The target is an S100 protein from a percomorph fish, a member of a family of small calcium-binding proteins. The site runs along helices carrying the target's F57, L61, L77, L81 and A84, bordered by charged residues such as E53 and R56 and by loops that include L44, Q63 and L85 to K90.

Target sequence: MPELFTAVAILSGCFKKYAGTDGDPNTLSKAELKKLLQTEFEGLLSKGNDNKEVDRFFEALDQDKNGKVDFVEFSTLVITLGMALNDCPK

The starting design is an 87-residue minibinder that meets this site with its second and third helices.

Starting sequence: DIKELKRLFKEAESKLKELEKLVKEKGIHDEEIIRRIKSMKRFLSILKSDIESLENAEEIDEEKIRFVKIQLKILIILIEMYIDRVN

Structure prediction before any mutation:
Amino acid sequence: MPELFTAVAILSGCFKKYAGTDGDPNTLSKAELKKLLQTEFEGLLSKGNDNKEVDRFFEALDQDKNGKVDFVEFSTLVITLGMALNDCPK
Amino acid sequence: DIKELKRLFKEAESKLKELEKLVKEKGIHDEEIIRRIKSMKRFLSILKSDIESLENAEEIDEEKIRFVKIQLKILIILIEMYIDRVN
């Protein structure tokens, strides 16, 4: 199986796994983003400040301040975390 | 726009220097933390080049400006999270 199609399918599937819990399968709420970050990014969020940290990530992503994060914004977060923390190529 | 990106860049740069100073002062030799700081410095350098390219472009690329703005905001958050962890 082509690796890039697999990577995109995993990213899309991961988004859909968490975005569907509140009835809008096309966006993440703040609560859904928190669950995603806690589960998929081990060690990213602190034990004592995780709600504050999620608030800050959500605010940075939610440019229109409509209380929702779409797949493009989520994908930007994932790529940015990779570039900032794991030496992903530009 | 470009002005906002430059402001965010300066903030990220300042915060990263603060983190480096704390790591040195506390004698932190954790290989993972040092590697993360090096990675964030490289990423900040890339973002500086992106801002310069946007500033010199003949046309305003609003989507790229928005993209870089989000990246700078996320980077600032990450740096501050590490500052909190090493304190």
């Amino acid at each position: 199986m082509p690796e890039l199609f697999t990577a995109v399918a995993i990213l899309s599937g991961c988004f859909k796994k968490y975005a569907g819990t509140d009835g809008d399968p096309n966006t993440l709420s703040k609560a859904e983003l928190k669950k995603l970050l806690q589960t998929e990014f081990e060690g990213l969020l602190s034990k004592g400040n995780d709600n504050k940290e999620v608030d800050r990530f959500f605010e940075a992503l939610d440019q229109d301040k409509n209380g929702k994060v779409d797949f493009v914004e989520f994908s930007t977060l994932v790529i940015t975390l990779g570039m900032a923390l794991n030496d992903c190529p530009k | 726009d470009i002005k906002e990106l430059k402001r965010l860049f300066k903030e990220a740069e300042s915060k990263l220097k603060e983190l480096e100073k704390l790591v040195k002062e506390k004698g932190i030799h954790d290989e993972e933390i040092i590697r993360r700081i090096k990675s964030m410095k490289r990423f900040l350098s890339i973002l500086k080049s992106d801002i310069e390219s946007l500033e010199n472009a003949e046309e305003i690329d609003e989507e790229k400006i928005r993209f870089v703005k989000i990246q700078l905001k996320i980077l600032i958050i990450l740096i501050e999270m590490y500052i909190d962890r090493v304190n």

All structures and binding outcomes here are computational estimates, and none has been measured. Every swap is in the binder. Each variant is built on, and compared with, the best design so far, called the reference.

What happens with F67→I, E80→D and M81→I on helix 3?

Prediction: The variant binds more tightly and becomes the reference. I81 stays against the target's E53 and F57 but leaves L44, D80 preserves the salt bridge to target R56, and position 67 lets go of target T76. These trimmed contacts offer no clear explanation for the gain.

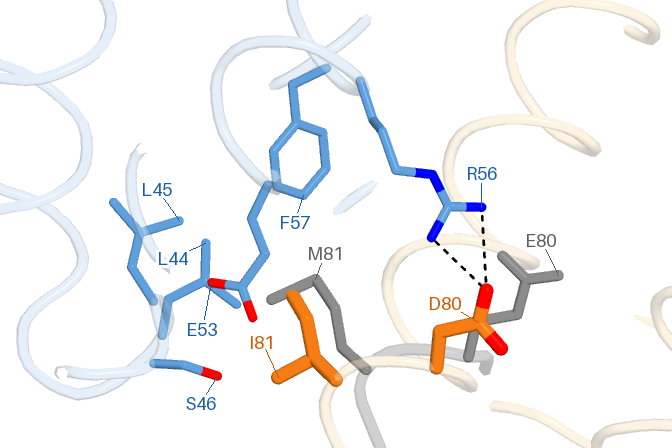
M81→I and E80→D near target L44, E53, R56 and F57, with old side chains gray, new ones orange and target residues blue. Dashes in these pictures mark polar contacts in a single prediction; the text goes by what most predictions agree on, which may be fewer bonds.

How do F43→L, I70→M and I74→T fare?

Prediction: Affinity is about the same, so the reference stays. M70 extends beyond the target's Q63 to L61, E73 and T76. Meanwhile L43, on helix 2, loses target T80, and the smaller, polar T74 loses target L77. Gains and losses may cancel.

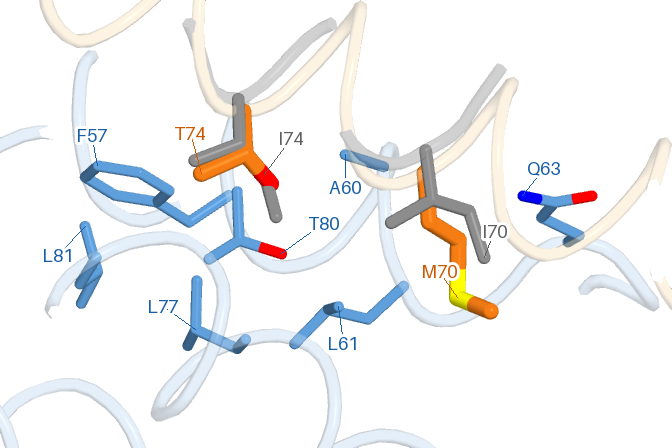
I74→T and I70→M with target F57, L61, Q63 and L77.

What about S39→N, K73→M and I81→R?

Prediction: Computed binding goes down sharply. R81 forms a salt bridge with target E53 but gives up F57, whose ring probably prefers a nonpolar neighbour. On helix 2, N39 loses the serine's hydrogen bonds to the backbone of target M83 and A84. M73 still lies against target A60.

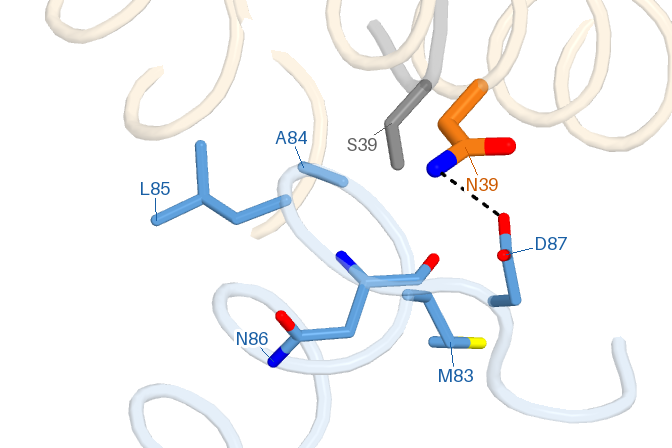
S39→N beside target M83 through D87.

What do R35→A, Q71→H and L75→W do?

Prediction: The variant binds much more weakly. H71 adds a hydrogen bond to target T80, W75 turns a glancing contact with target A84 into packing, and A35 only grazes the target. However, the binder's S39, M40 and F43 each lose a contact, so the new rings may be nudging helix 2 aside.

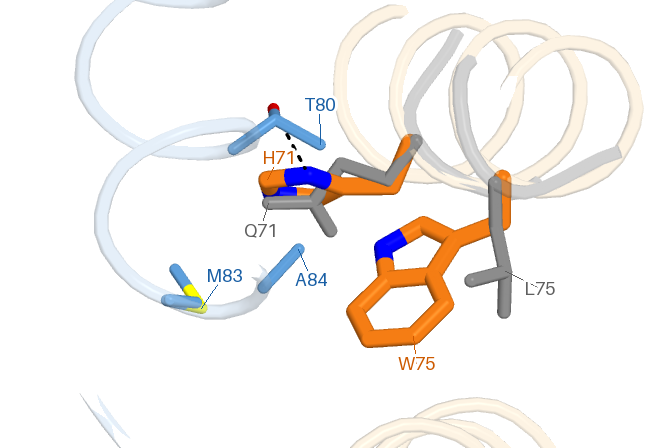
Q71→H and L75→W with target T80, M83 and A84.

Where do F43→V, K73→T and I77→L lead?

Prediction: Affinity is lower. T73 still meets target A60, and L77 still meets target R56 and F57. V43 loses target T80, but leucine did too in a variant that held level, so the contacts leave the drop unexplained.

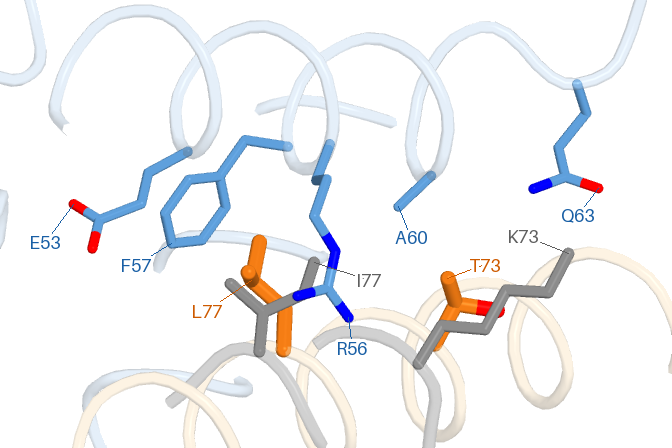
I77→L and K73→T near target R56, F57 and A60.

What if F43→L and I70→M come with I46→M?

Prediction: Computed binding goes up, and all three swaps enter the reference. On helix 2, M46 reaches the target's M83 and K90, where isoleucine had no lasting contact. M70 spreads from target Q63 onto L61 and T76, while L43 keeps target M83 and A84. Methionine's flexible reach plausibly suits these edges. The earlier variant with L43 and M70 also carried T74, so M46 cannot take sole credit.

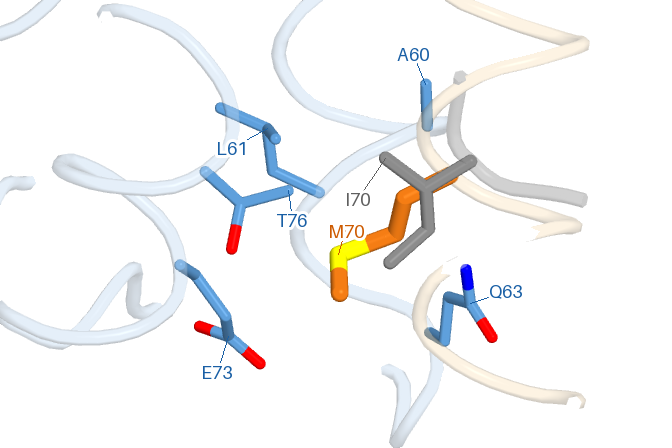
I70→M with target L61, Q63 and T76.

How does the binder respond to I67→A, I74→L and I81→K?

Prediction: It binds far more weakly. A67 gives up only a faint contact, and L74 adds target F57, A60 and L61 to its partners. K81, like arginine before it, pairs with target E53 and abandons F57, again suggesting that a salt bridge cannot replace nonpolar packing here.

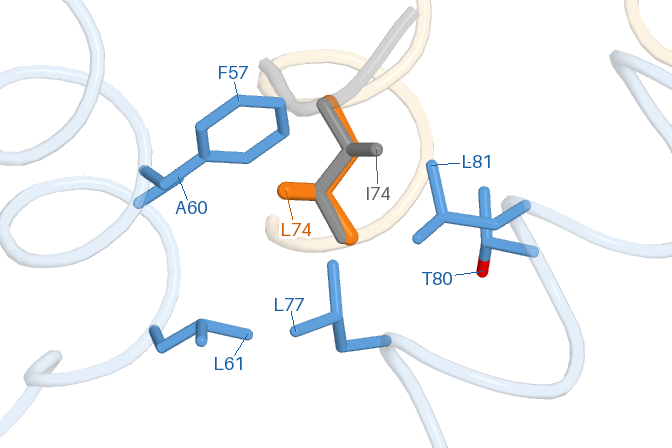
I74→L among target F57, A60, L61, L77 and T80.

What comes of R66→E, L75→A and L78→N, all on helix 3?

Prediction: Affinity is much lower. Reversing the charge at 66 removes a salt bridge to target E73, and the hydrogen bond to target Q63 goes too. A75 no longer brushes target A84. N78 loses target L85 and sets a polar amide against target L81, probably a poor match.

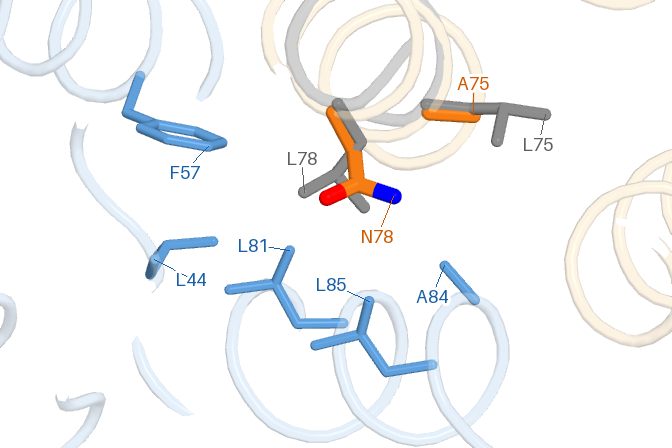
L78→N and L75→A near target L81, A84 and L85.

And R42→D, L43→Y and L78→W?

Prediction: This variant is inferior by the score. W78 adds the target's F41, L44, L45 and F57 to leucine's partners, and Y43 reaches target T80. But D42 forfeits a salt bridge to target D87, and binder Q71 comes away from target T80. The larger rings may disturb the surrounding fit.

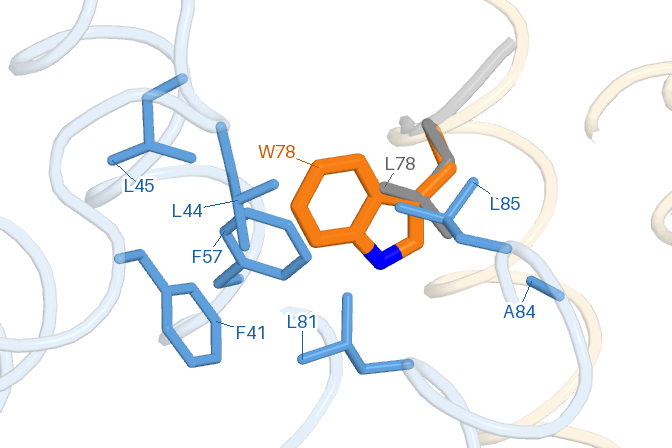
L78→W among target F41, L44, L45, F57, L81 and L85.

What is the effect of K21→R, I77→V and Y82→F?

Prediction: Binding barely changes, and the swaps are not kept. Position 21, on helix 1, has no lasting target contact. V77 still rests on target R56 and F57, and F82 on target L85, so the tyrosine's hydroxyl appears dispensable.

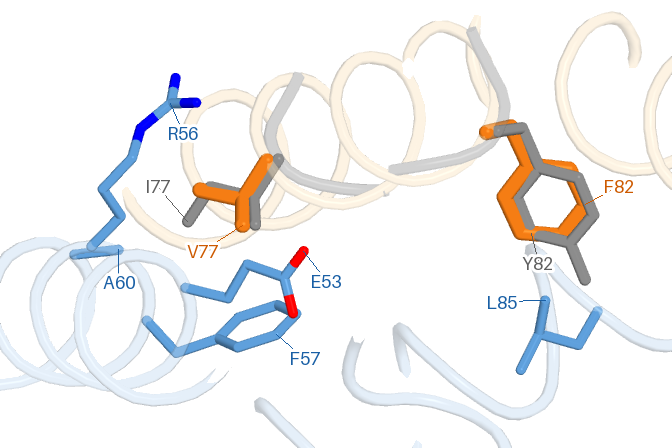
I77→V and Y82→F with target R56, F57 and L85.

How do R35→H, M70→Y and Y82→V compare?

Prediction: Computed binding falls steeply. Y70 loses target L61, the short V82 no longer reaches target L85, and H35 merely skims the target. The binder's R66 also loses its bonds to target Q63 and E73, perhaps because a rigid ring at 70 displaces it.

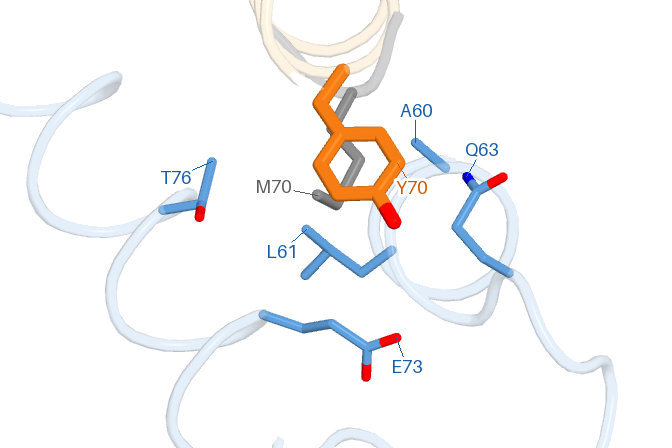
M70→Y with target L61, Q63, E73 and T76.

What follows from I74→F, I81→R and Y82→W?

Prediction: Affinity is far lower, and the model finds no reliable placement for the binder, so new contacts cannot be read. In the reference, these positions cover the target's L77, T80, E53, F57 and L85. Added bulk and a charge beside target F57 are both possible causes.

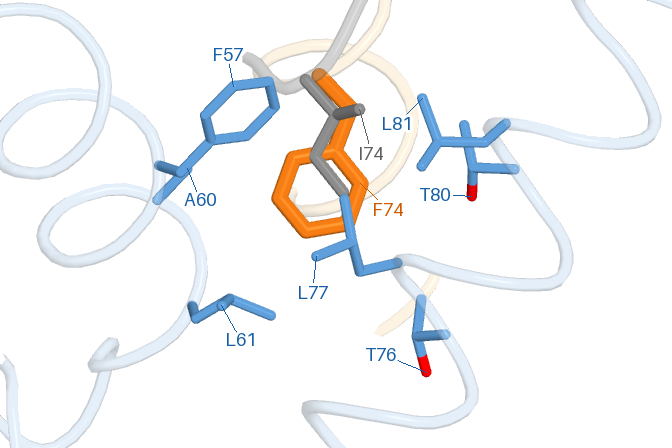
I74→F near target F57, L61, L77 and T80.

What do R36→F, K69→Q and L78→Y bring?

Prediction: The variant binds more weakly. F36 loses the arginine's packing and backbone hydrogen bond with target L85, while Q69 still just grazes target Q63. Y78 adds target L44 and A84, yet binder Y82 comes off target L85. A ring at 78 may crowd its neighbours.

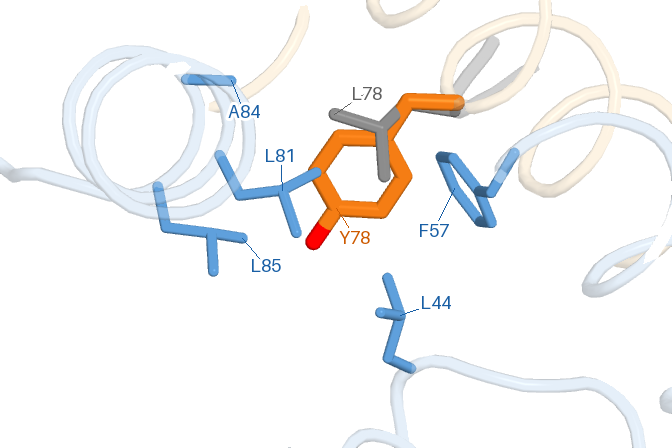
L78→Y with target L44, L81, A84 and L85.

What happens with K41→R, N56→A and E58→M?

Prediction: Affinity is essentially unchanged, and the reference stands. These positions, on helix 2 and the loop after it, make no sustained target contact before or after.

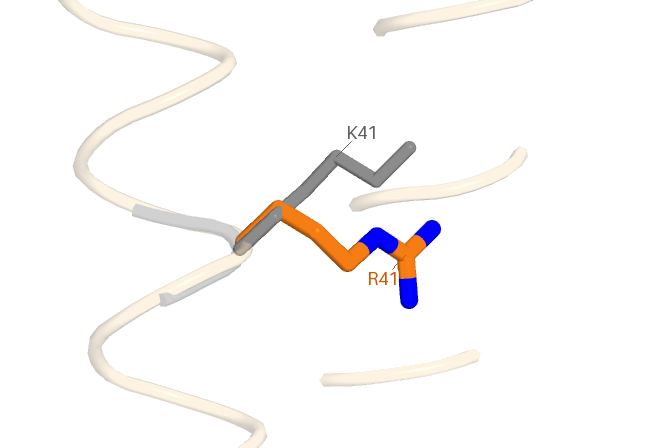
K41→R, with no target residue near enough to draw.

How do M40→L, K69→R and L78→A turn out?

Prediction: Computed binding goes down. L40 keeps the contact with target A84, and R69 gains a hydrogen bond to target Q63. A78, however, reaches neither L81 nor L85 on the target, and that lost hydrophobic packing is the likeliest cost.

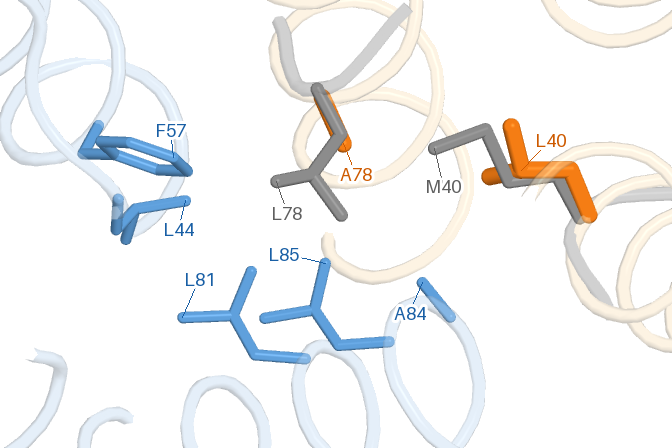
L78→A and M40→L near target L81, A84 and L85.

What about R36→M, S39→R and R42→F on helix 2?

Prediction: The variant is about level with the reference, which stays. M36 keeps packing on target L85 without the hydrogen bond, and F42 loses the salt bridge to target D87. R39 may compensate, since it lies along target A84, N86 and D87 and bonds to the N86 backbone.

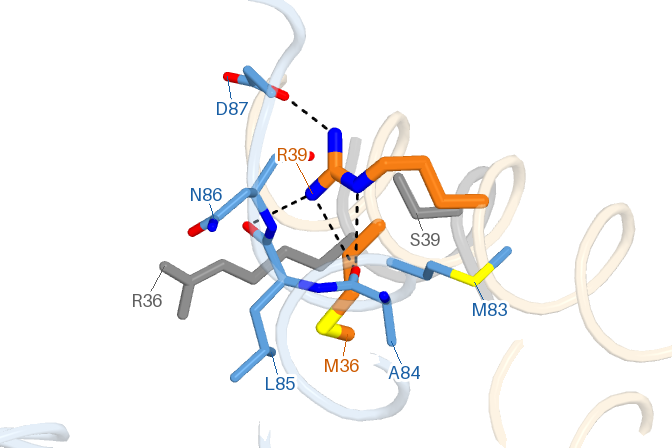
S39→R and R36→M beside target A84 through D87.

Where do F9→Y, S14→R and D84→N leave things?

Prediction: Binding holds roughly steady, and nothing is carried forward. Positions 9 and 14, on helix 1, stay clear of the target. Position 84 only brushes target N49, with or without its charge.

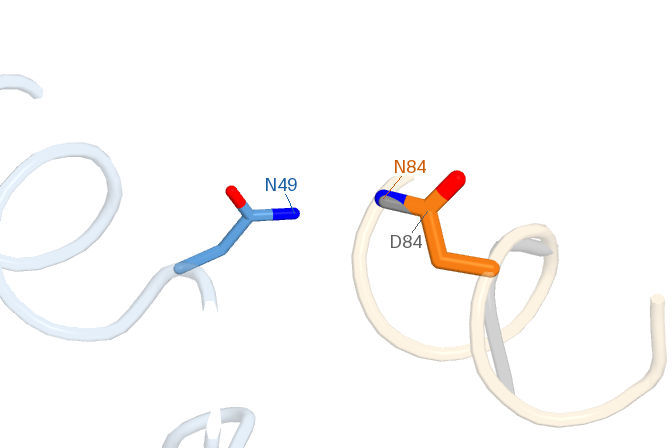
D84→N next to target N49.

What results from K69→M, Q71→F and L78→E?

Prediction: The variant binds far more weakly, and its modelled position is too uncertain to interpret. F71 cannot make the glutamine's side-chain hydrogen bond to target T80, and E78 puts a charge where leucine met target L81 and L85. Either seems likelier to matter than the swap at 69, which hardly touched the target.

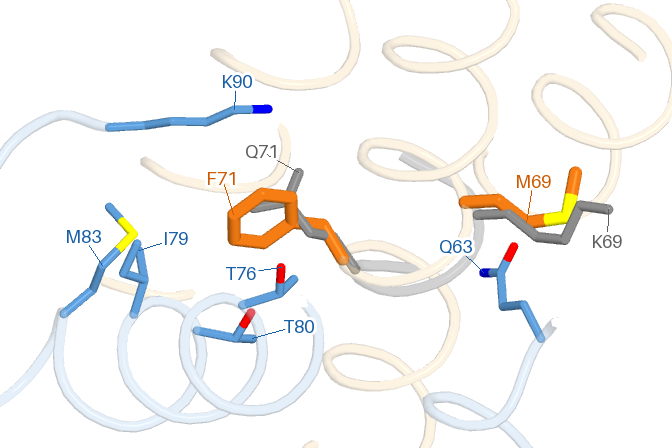
Q71→F and K69→M near target Q63, T76 and T80.

How does the design do with R35→N, S39→F and I77→M?

Prediction: Affinity is much lower. F39 spreads from target A84 across L85, N86 and D87, M77 keeps target R56 and F57, and N35 has no stable contact. Binder R36 loses its hydrogen bond to target L85, and binder M70 slips off target L61. Similar losses occur in level variants, so the size of this drop is unexplained.

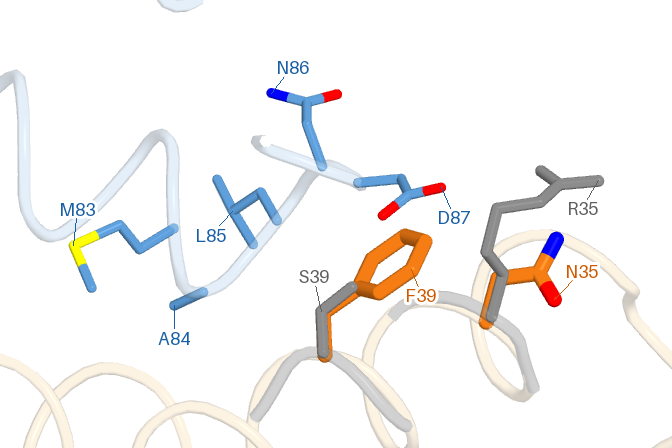
S39→F and R35→N beside target A84 through D87.

The best design overall is the sixth variant, which carries F43→L, I46→M, F67→I, I70→M, E80→D and M81→I. It is predicted to bind more tightly than the start, with a confidently modelled interface.

Final sequence: DIKELKRLFKEAESKLKELEKLVKEKGIHDEEIIRRIKSMKRLLSMLKSDIESLENAEEIDEEKIRIVKMQLKILIILIDIYIDRVN

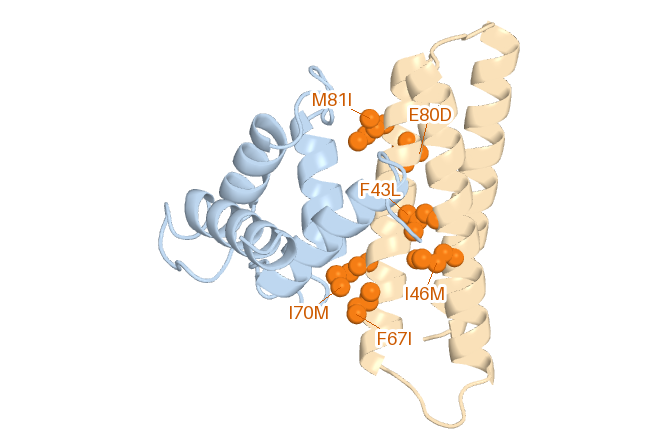
The final complex, with the target pale blue, the binder pale orange and side chains that differ from the start as orange spheres.

Because swaps came in groups, the lessons are inferences. The predictions favor a core of medium-sized nonpolar side chains on helix 3: isoleucine at 74 against target L77 and T80, isoleucine or valine at 77 and isoleucine at 81 against target F57, and leucine at 78 against target L81 and L85. Around it, they favor methionine at 46 and 70, leucine at 43 beside target M83 and A84, and tyrosine or phenylalanine at 82 on target L85.

The favored polar contacts join binder R66 to target E73, binder D80 to target R56, and binder Q71 to target T80. The binder's bonds from R36 and R42 to the target's terminal loop look more replaceable.

The predictions argue against a positive charge at 81, rings at 70 or 71, and shrinking, enlarging or adding polarity to L78. Every variant replacing binder R35 also has much lower computed affinity, though contacts do not show why. On this target, extra contacts from a larger side chain are no guarantee of tighter predicted binding.